Student: The site on ribosome-recycling factor from Sorangium cellulosum is a stretch of strands and loops where aromatic rings sit among polar and charged groups. How does a helical minibinder cover the greasy surfaces while satisfying the polar ones?

The target is: MLEDVIKELREGIEKAIEALRRDLAKVRTGRANAAMLDGIRVDYYGVPTPIVQMATVSVPEPRLISVKPWEKNQVKAIEKAIRESDLGLNPQVDADLIRLPIPPLTEERRREMVKLTKKNGEDCKVAIRKHRRDANEMIDSLEKDGDVSGDEADRAKKKVDDVVAEGTKLVDTVIAGKEKDILDV

The starting binder, 92 residues long, is: SLIEEVIEEFRRAVERGTMARKAEEIKRSIERLARESTVEEFREFLRQLVALFEEFERSGEMSEEAREAFLWLFKEAYDLARELIAEEERRQ

In silico complex, binder last:
């Protein structure tokens, strides 16, 4: 009974943090990441295809994306698609490799991205606090129904606080990392 | 349809966490589909496969191991599409 409450709390916090990571992946940092290319489609044997489904995409340096098409005859098509995208990138082709230098963010843009990052973190903490409330209400219900003792309920609520503290610390770590990426010129 | 059957194999494998274990079986299903399909039918399969992958990317349901297996199967499927198109072009 109480183990299930703690398990559900952990799962809820994990899902909230994964949602945070997905939201932060959309926040531009001026640093390279493969997700920047997600919106680009290339005609590949008659099928509009995302780049990651026809090429190996890597980030060998902080402001460089490397794209190696699985087939060398696709280099021009992928280069053209990237160049025509709204990303403002200038691909540099070397044999069968496409190098994408990522220009740094302006100072104004960096401030905007930091603000957005902090907001996403606060939203995640709100979600975690909701999970804490739900867990504590369930523990209170189990005690009221006589399913657990008062001592068992108190120990479970302390465990809830520990799990929430772990989750909150992880959110702070994730946010700090993203802010560092945004501010690192 | 055979396309629907193969797409469902992918979906079940992701949902059950068996993608890596089932990868060779799914590859054989793709190979059968390629042998029994026109180029345009196989393109329709690929369009549905692209959409399925994006669905799972948005949901976060795939482990990294499953994602790697899924991408490996994409590569195999596109190799088959290339062969099908080359065969059709030789007939013309």
């Amino acid at each position: 009974m109480l183990e299930d409450v703690i398990k559900e709390l952990r799962e809820g916090i994990e899902k909230a943090i994964e949602a945070l990571r997905r939201d932060l992946a959309k926040v531009r940092t001026g640093r390279a990441n493969a997700a920047m290319l997600d919106g680009i489609r290339v005609d590949y044997y008659g099928v509009p295809t995302p780049i990651v489904q026809m090429a190996t995409v890597s980030v060998p340096e902080p402001r460089l994306i490397s794209v190696k098409p699985w087939e060398k005859n696709q280099v021009k098509a992928i280069e053209k698609a990237i160049r025509e995208s709204d990303l403002g990138l200038n691909p540099q082709v070397d044999a069968d490799l496409i190098r994408l230098p990522i220009p740094p963010l302006t100072e104004e843009r960096r401030r905007e991205m930091v603000k957005l990052t902090k907001k996403n973190g606060e939203d995640c903490k709100v979600a975690i606090r909701k999970h804490r409330r739900d867990a504590n209400e369930m523990i209170d219900s189990l005690e009221k129904d006589g399913d657990v003792s008062g001592d068992e309920a108190d120990r479970a609520k302390k465990k809830v606080d520990d799990v929430v503290a772990e989750g909150t610390k992880l959110v702070d770590t994730v946010i700090a990392g993203k802010e560092k990426d945004i501010l690192d010129v | 349809s055979l396309i629907e059957e193969v797409i469902e194999e992918f979906r079940r494998a992701v949902e059950r966490g068996t993608m890596a274990r089932k990868a060779e079986e799914i590859k054989r299903s793709i190979e059968r589909l390629a042998r029994e399909s026109t180029v345009e039918e196989f393109r329709e399969f690929l369009r549905q496969l692209v959409a399925l992958f994006e669905e799972f990317e948005r949901s976060g349901e795939m482990s990294e191991e499953a994602r790697e297996a899924f991408l490996w199967l994409f590569k195999e499927a596109y190799d088959l599409a290339r062969e099908l198109i080359a065969e059709e072009e030789r007939r013309q």

Tutor: We can approach that one swap at a time. All structures and binding effects here are computed predictions, with no experimental measurement behind them. Each trial alters the binder and is compared with the best design so far, called the reference.

Student: What does Ile85His do?

Tutor: It is predicted to be severely damaging. Ile85, on binder helix 4, rests against target Tyr45, and with histidine the binder has no reliably modelled placement. A polar ring is probably a poor substitute for branched hydrocarbon against that tyrosine.

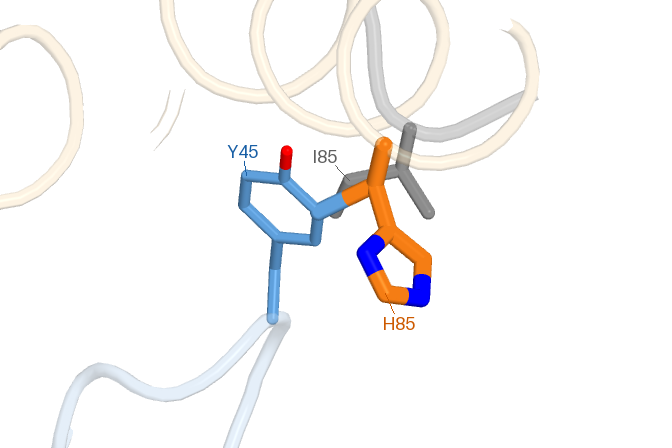
Ile85His beside target Tyr45, with the old side chain in gray, the new one in orange and target residues in blue. Only one of the repeated predictions is pictured each time, with dashes for its possible hydrogen bonds; the text goes by what most predictions agree on, which may be fewer bonds.

Student: And Val50Phe, on helix 3?

Tutor: That scores far below the reference. The binder's valine fits against target Pro50 and Gln53, whereas the phenylalanine variant gives no trustworthy complex. Both side chains are hydrophobic, so the likely trouble is a ring too large for the space.

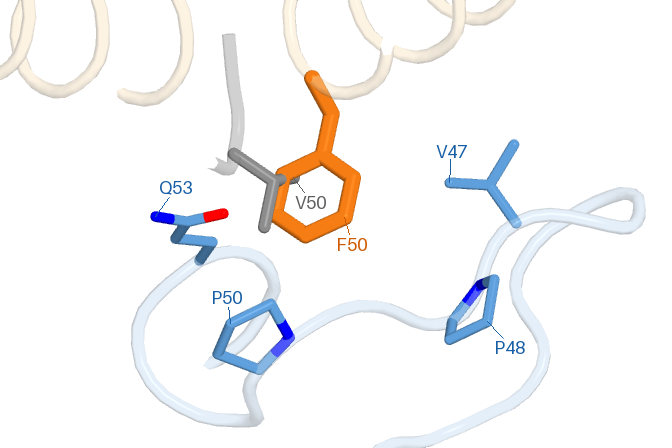
Val50Phe with target Val47, Pro48, Pro50 and Gln53.

Student: How does Lys75Leu fare on helix 4?

Tutor: It is predicted to be very damaging. Binder Lys75 lies against target Trp70, and with leucine the docking becomes uncertain. Lysine can offer an indole ring both a flexible carbon chain and a positive charge, so hydrophobicity alone may not be enough.

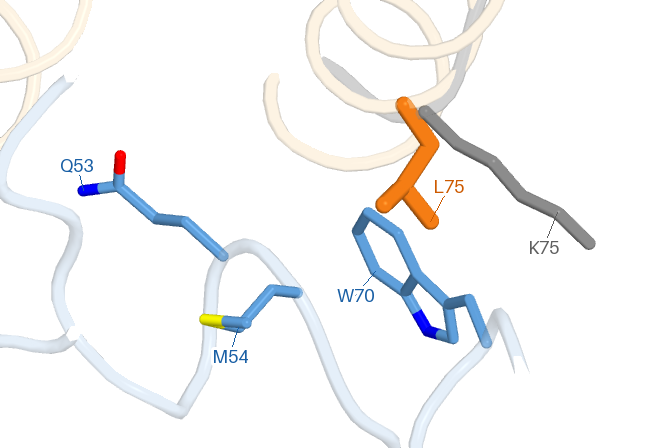
Lys75Leu, overlaid on the reference pose, with target Gln53, Met54 and Trp70.

Student: What about Arg43Glu, on helix 3?

Tutor: This trial scores far below the reference. Binder Arg43 hydrogen bonds to the backbone of target Tyr45 and lies along Gly46 and Val47. Glutamate leaves no dependable binding arrangement, plausibly because it is shorter and cannot donate a hydrogen bond to a backbone carbonyl.

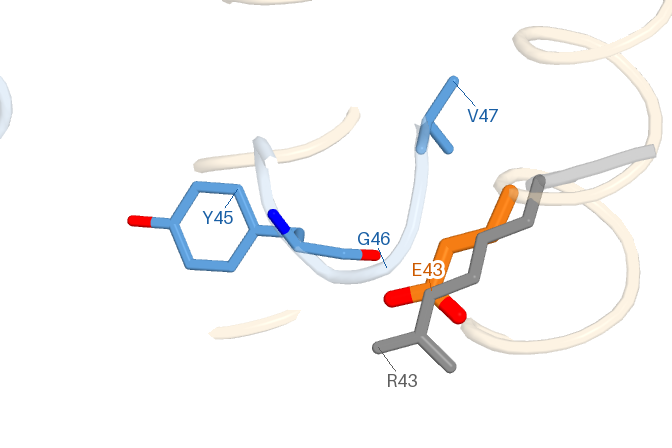
Arg43Glu with target Tyr45, Gly46 and Val47.

Student: What happens with Lys75Phe?

Tutor: The swap is predicted to be highly damaging. One might imagine phenylalanine stacking on target Trp70 where the lysine lies, but no convincing complex emerges. A rigid, neutral ring apparently cannot stand in for a flexible cation here.

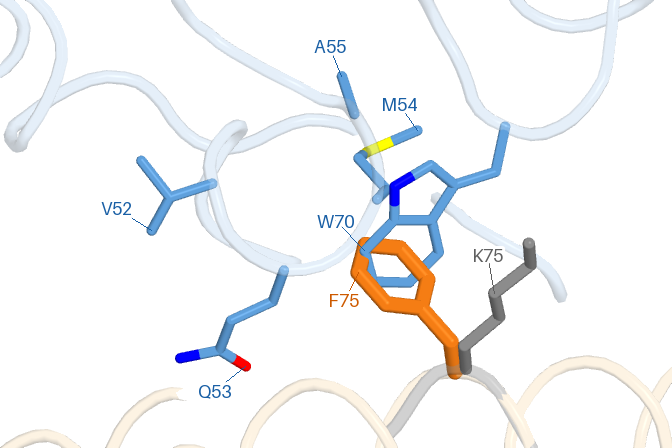
Lys75Phe, superimposed on the reference pose, with target Val52, Gln53, Met54, Ala55 and Trp70.

Student: And Lys75Arg?

Tutor: It is predicted to be tolerated, scoring about level with the reference, which keeps its lysine. Arginine preserves the contact with target Trp70. Both residues are long and positive, which suggests that reach, attraction between a cation and the ring, or both are what count.

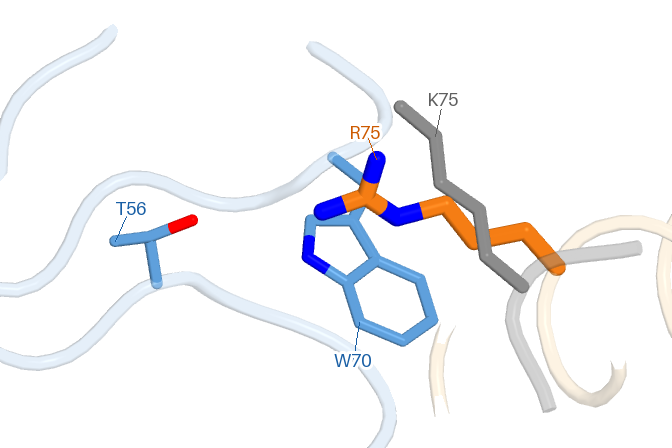
Lys75Arg with target Thr56 and Trp70.

Student: What does Arg67Trp do on helix 4?

Tutor: It scores far below the reference. Binder Arg67 only grazes target Val52, yet with tryptophan the binder cannot be placed with confidence. So faint a contact does not explain so large an effect.

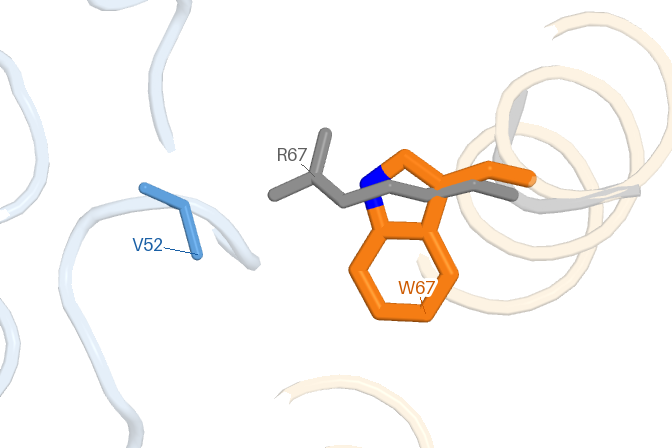
Arg67Trp, overlaid on the reference pose, with target Val52.

Student: How about Ala81Phe, on the same helix?

Tutor: That is predicted to be strongly advantageous, and the variant becomes the reference. Alanine has no consistent contact with the target, while phenylalanine reaches target Tyr45, probably covering aromatic surface that a methyl group cannot.

The hydrogen bonds shift too. Binder Arg47 gains one to the backbone of target Gly46, and the backbone of binder Val50 bonds to target Gln53. Binder Tyr78 switches from target Thr49 to the backbone of Gln53. The benefit may therefore include better seating of both helices.

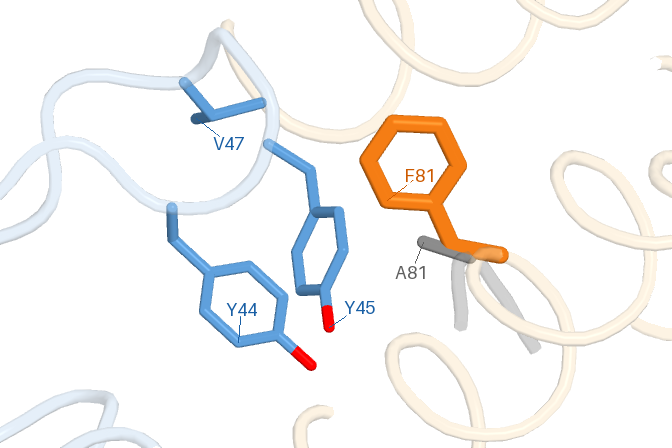
Ala81Phe with target Tyr44, Tyr45 and Val47.

Student: With Phe81 carried forward, what does Lys75Val do?

Tutor: It scores far below the new reference. Where lysine leans on target Trp70, valine leaves the complex poorly defined. It has neither length nor charge, which fits the pattern of leucine and phenylalanine doing badly while arginine holds level.

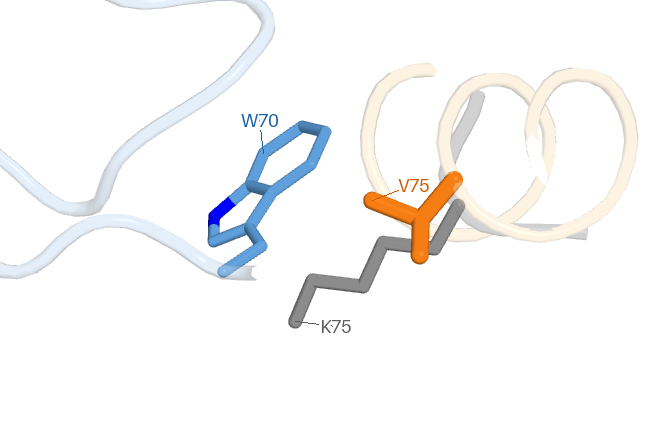
Lys75Val, superimposed on the reference pose, with target Trp70.

Student: And Phe53Leu, on helix 3?

Tutor: It is predicted to be severely damaging. Leucine still touches target Gln53, as phenylalanine does, but binder Val50 loses its backbone hydrogen bond to that glutamine, and binder Leu71 and Phe74 come away from target Trp70. Binder Arg47 gains contact with target Val47, evidently without compensating. The ring may help position its neighbours.

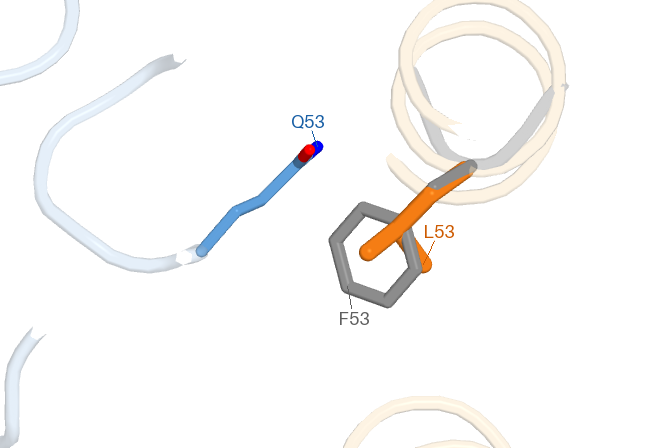
Phe53Leu with target Gln53, the reference binder overlaid on the variant's pose.

Student: How does Arg43Met compare?

Tutor: It scores far below the reference. Methionine is long and could in principle lie along target Gly46 and Val47 as arginine does, yet no reliable placement results. Like glutamate, it lacks a positive charge and a donor for the backbone of target Tyr45, so arginine's polar tip seems important.

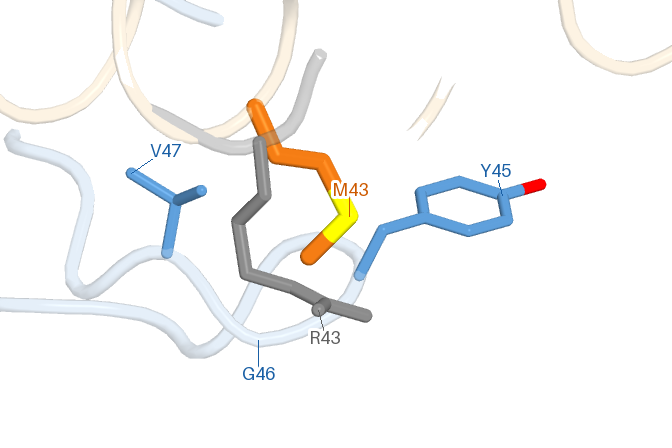
Arg43Met with target Tyr45, Gly46 and Val47.

Student: What is the prediction for Phe53Ser?

Tutor: It is predicted to be very damaging. Serine replaces the ring's packing against target Gln53 with a hydrogen bond, and binder Tyr78 regains its contact and hydrogen bond with target Thr49. However, binder Val50 loses both its packing and its bond to Gln53, and binder Arg43 leaves target Val47. As with leucine, removing the ring appears to unsettle the surrounding interface.

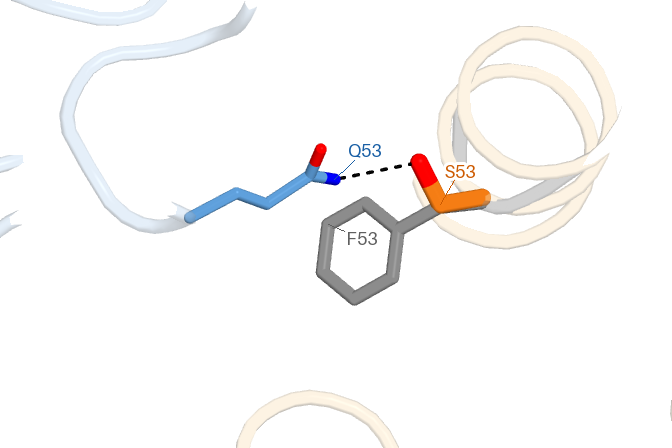
Phe53Ser with target Gln53, the reference binder superimposed on the variant's pose.

Student: What about Phe74Thr, on helix 4?

Tutor: This variant scores above the reference and takes its place. Phenylalanine touches target Gln53 and Trp70, while threonine keeps only Trp70. Binder Leu71 now meets Gln53, and binder Arg47 meets target Val47. A smaller side chain may let the neighbours settle more comfortably, even though it touches less itself.

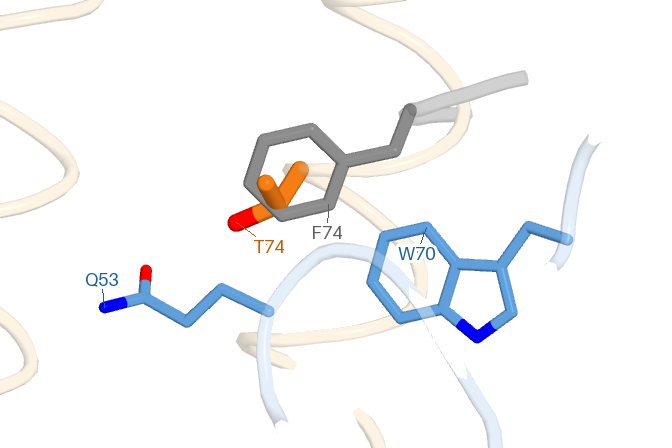
Phe74Thr with target Gln53 and Trp70.

Student: With Thr74 and Phe81 in the binder, how does Arg82Tyr fare?

Tutor: It is predicted to be damaging. Arg82, on helix 4, hydrogen bonds to target Tyr44, lies against Tyr45 and Glu71, and forms a salt bridge with that glutamate. Tyrosine retains only the Tyr45 contact, so the lost polar interactions are the likely cost.

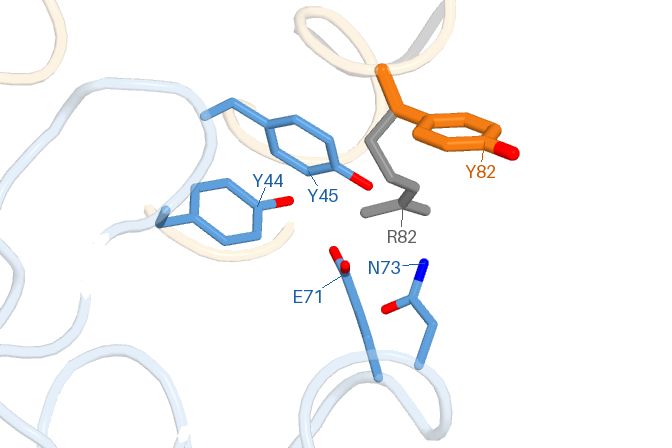
Arg82Tyr with target Tyr44, Tyr45, Glu71 and Asn73.

Student: And Arg82Trp?

Tutor: It also scores below the reference. Tryptophan rests on target Tyr45 but gives up the hydrogen bond to Tyr44 and the salt bridge to Glu71. A larger aromatic surface does not seem to repay the loss of a complementary charge.

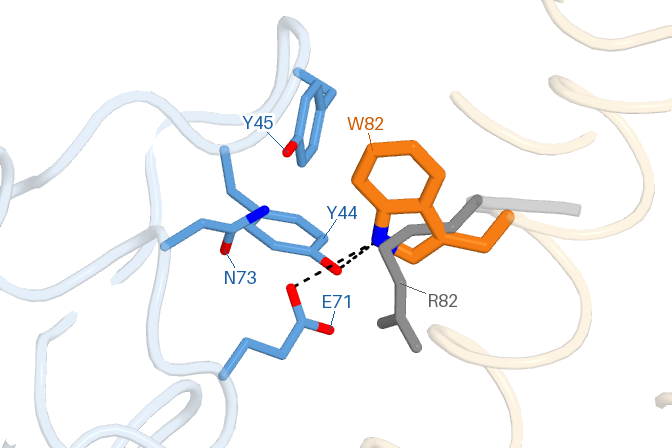
Arg82Trp with target Tyr44, Tyr45, Glu71 and Asn73.

Student: What does Glu57Arg do on helix 3?

Tutor: It is predicted to be tolerated, with no clear gain, so the reference stands. Glutamate has no steady partner, whereas arginine reaches target Asp38 and forms a salt bridge. Meanwhile binder Glu54 trades its salt bridge with target Arg41 for a hydrogen bond to target Gln53, and binder Arg58 comes near the like charge of Arg41. These changes may cancel.

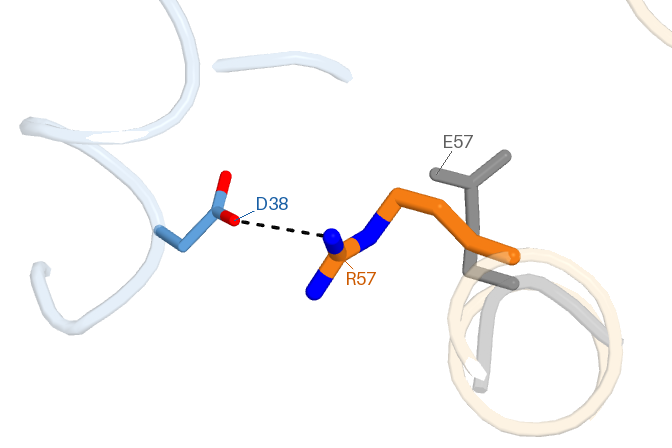
Glu57Arg with target Asp38.

Student: How about Tyr78Phe, on helix 4?

Tutor: That scores below the reference. The binder's tyrosine nestles against target Tyr44, Met54 and Trp70 and hydrogen bonds to the backbone of Gln53. Phenylalanine lacks that bond and touches target Tyr44 and Thr49 instead. The hydroxyl probably helps hold the ring in position.

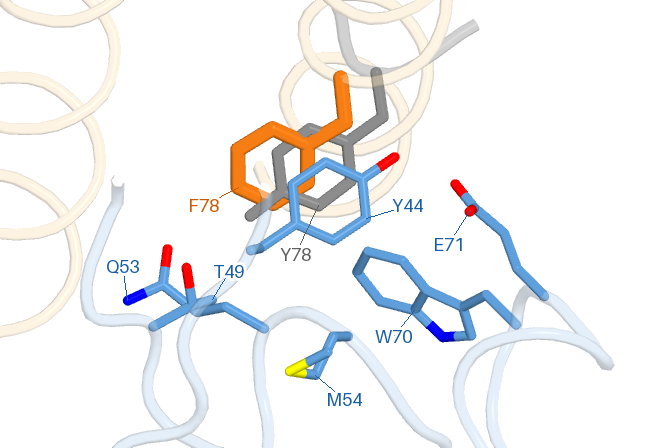
Tyr78Phe with target Tyr44, Thr49, Gln53, Met54, Trp70 and Glu71.

Student: And Leu46Trp, on helix 3?

Tutor: The swap is predicted to be tolerated, scoring about the same, and is not carried forward. Tryptophan keeps leucine's contact with target Val47 and adds packing and a hydrogen bond to Thr49. Binder Phe53 also reaches target Val52, and binder Thr74 reaches target Gln53.

Against that, binder Val50 loses its hold on Gln53, binder Arg43 leaves target Gly46, and binder Glu57 approaches the negative charge of target Asp38. The extra bulk seems to redistribute contacts without a net benefit.

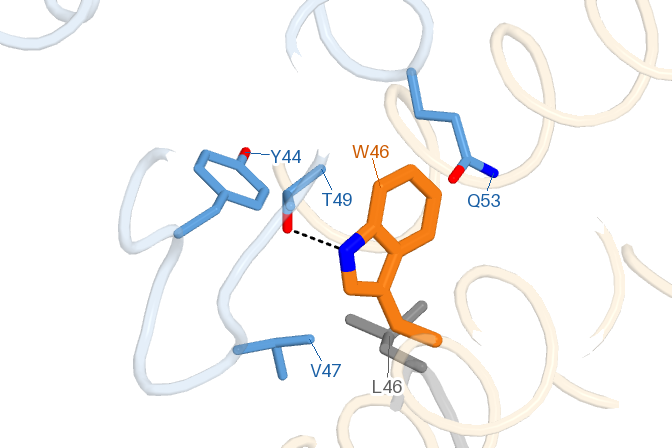
Leu46Trp with target Tyr44, Val47, Thr49 and Gln53.

Student: Which design ranks highest overall?

Tutor: The one carrying Ala81Phe and Phe74Thr. It scores far above the start, and its interface is predicted with confidence.

Its sequence is: SLIEEVIEEFRRAVERGTMARKAEEIKRSIERLARESTVEEFREFLRQLVALFEEFERSGEMSEEAREAFLWLTKEAYDLFRELIAEEERRQ

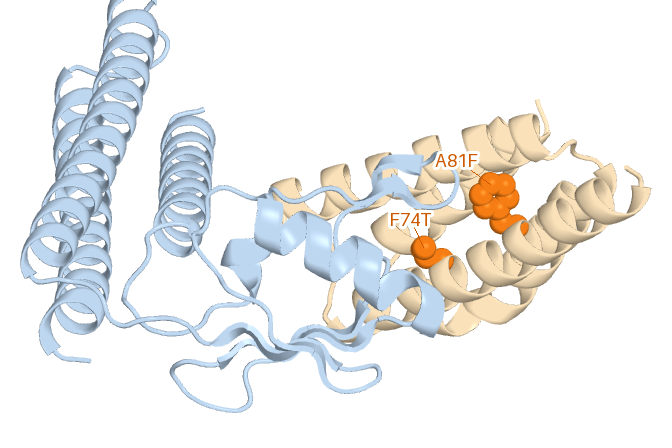
The whole final complex, with the target in pale blue, the binder in pale orange and the side chains from Phe74Thr and Ala81Phe as orange spheres.

Student: So what does this target want from a binder?

Tutor: The predictions favor hydrophobic cover for its aromatic residues, combined with hydrogen bonds to its backbone. On binder helix 4, that means Phe81 and Ile85 against target Tyr45, and Tyr78 with its hydroxyl available to the backbone of target Gln53. Beside target Trp70, they favor lysine or arginine at binder position 75 and threonine over phenylalanine at 74. Binder Arg82 supplies the partner for target Tyr44 and Glu71.

On binder helix 3, they favor Arg43 as a donor to the backbone of target Tyr45, with compact Val50 and aromatic Phe53 around target Gln53. Binder positions 46 and 57 appear more forgiving, though each has only a single swap as evidence.

They disfavor neutral replacements for the binder's cations at 43, 75 and 82, an acid at 43, bulky rings at 50 and 67, smaller residues at 53, histidine at 85 and loss of the hydroxyl at 78. A new contact is best judged together with what its neighbours give up, since an added hydrogen bond or salt bridge need not improve predicted binding.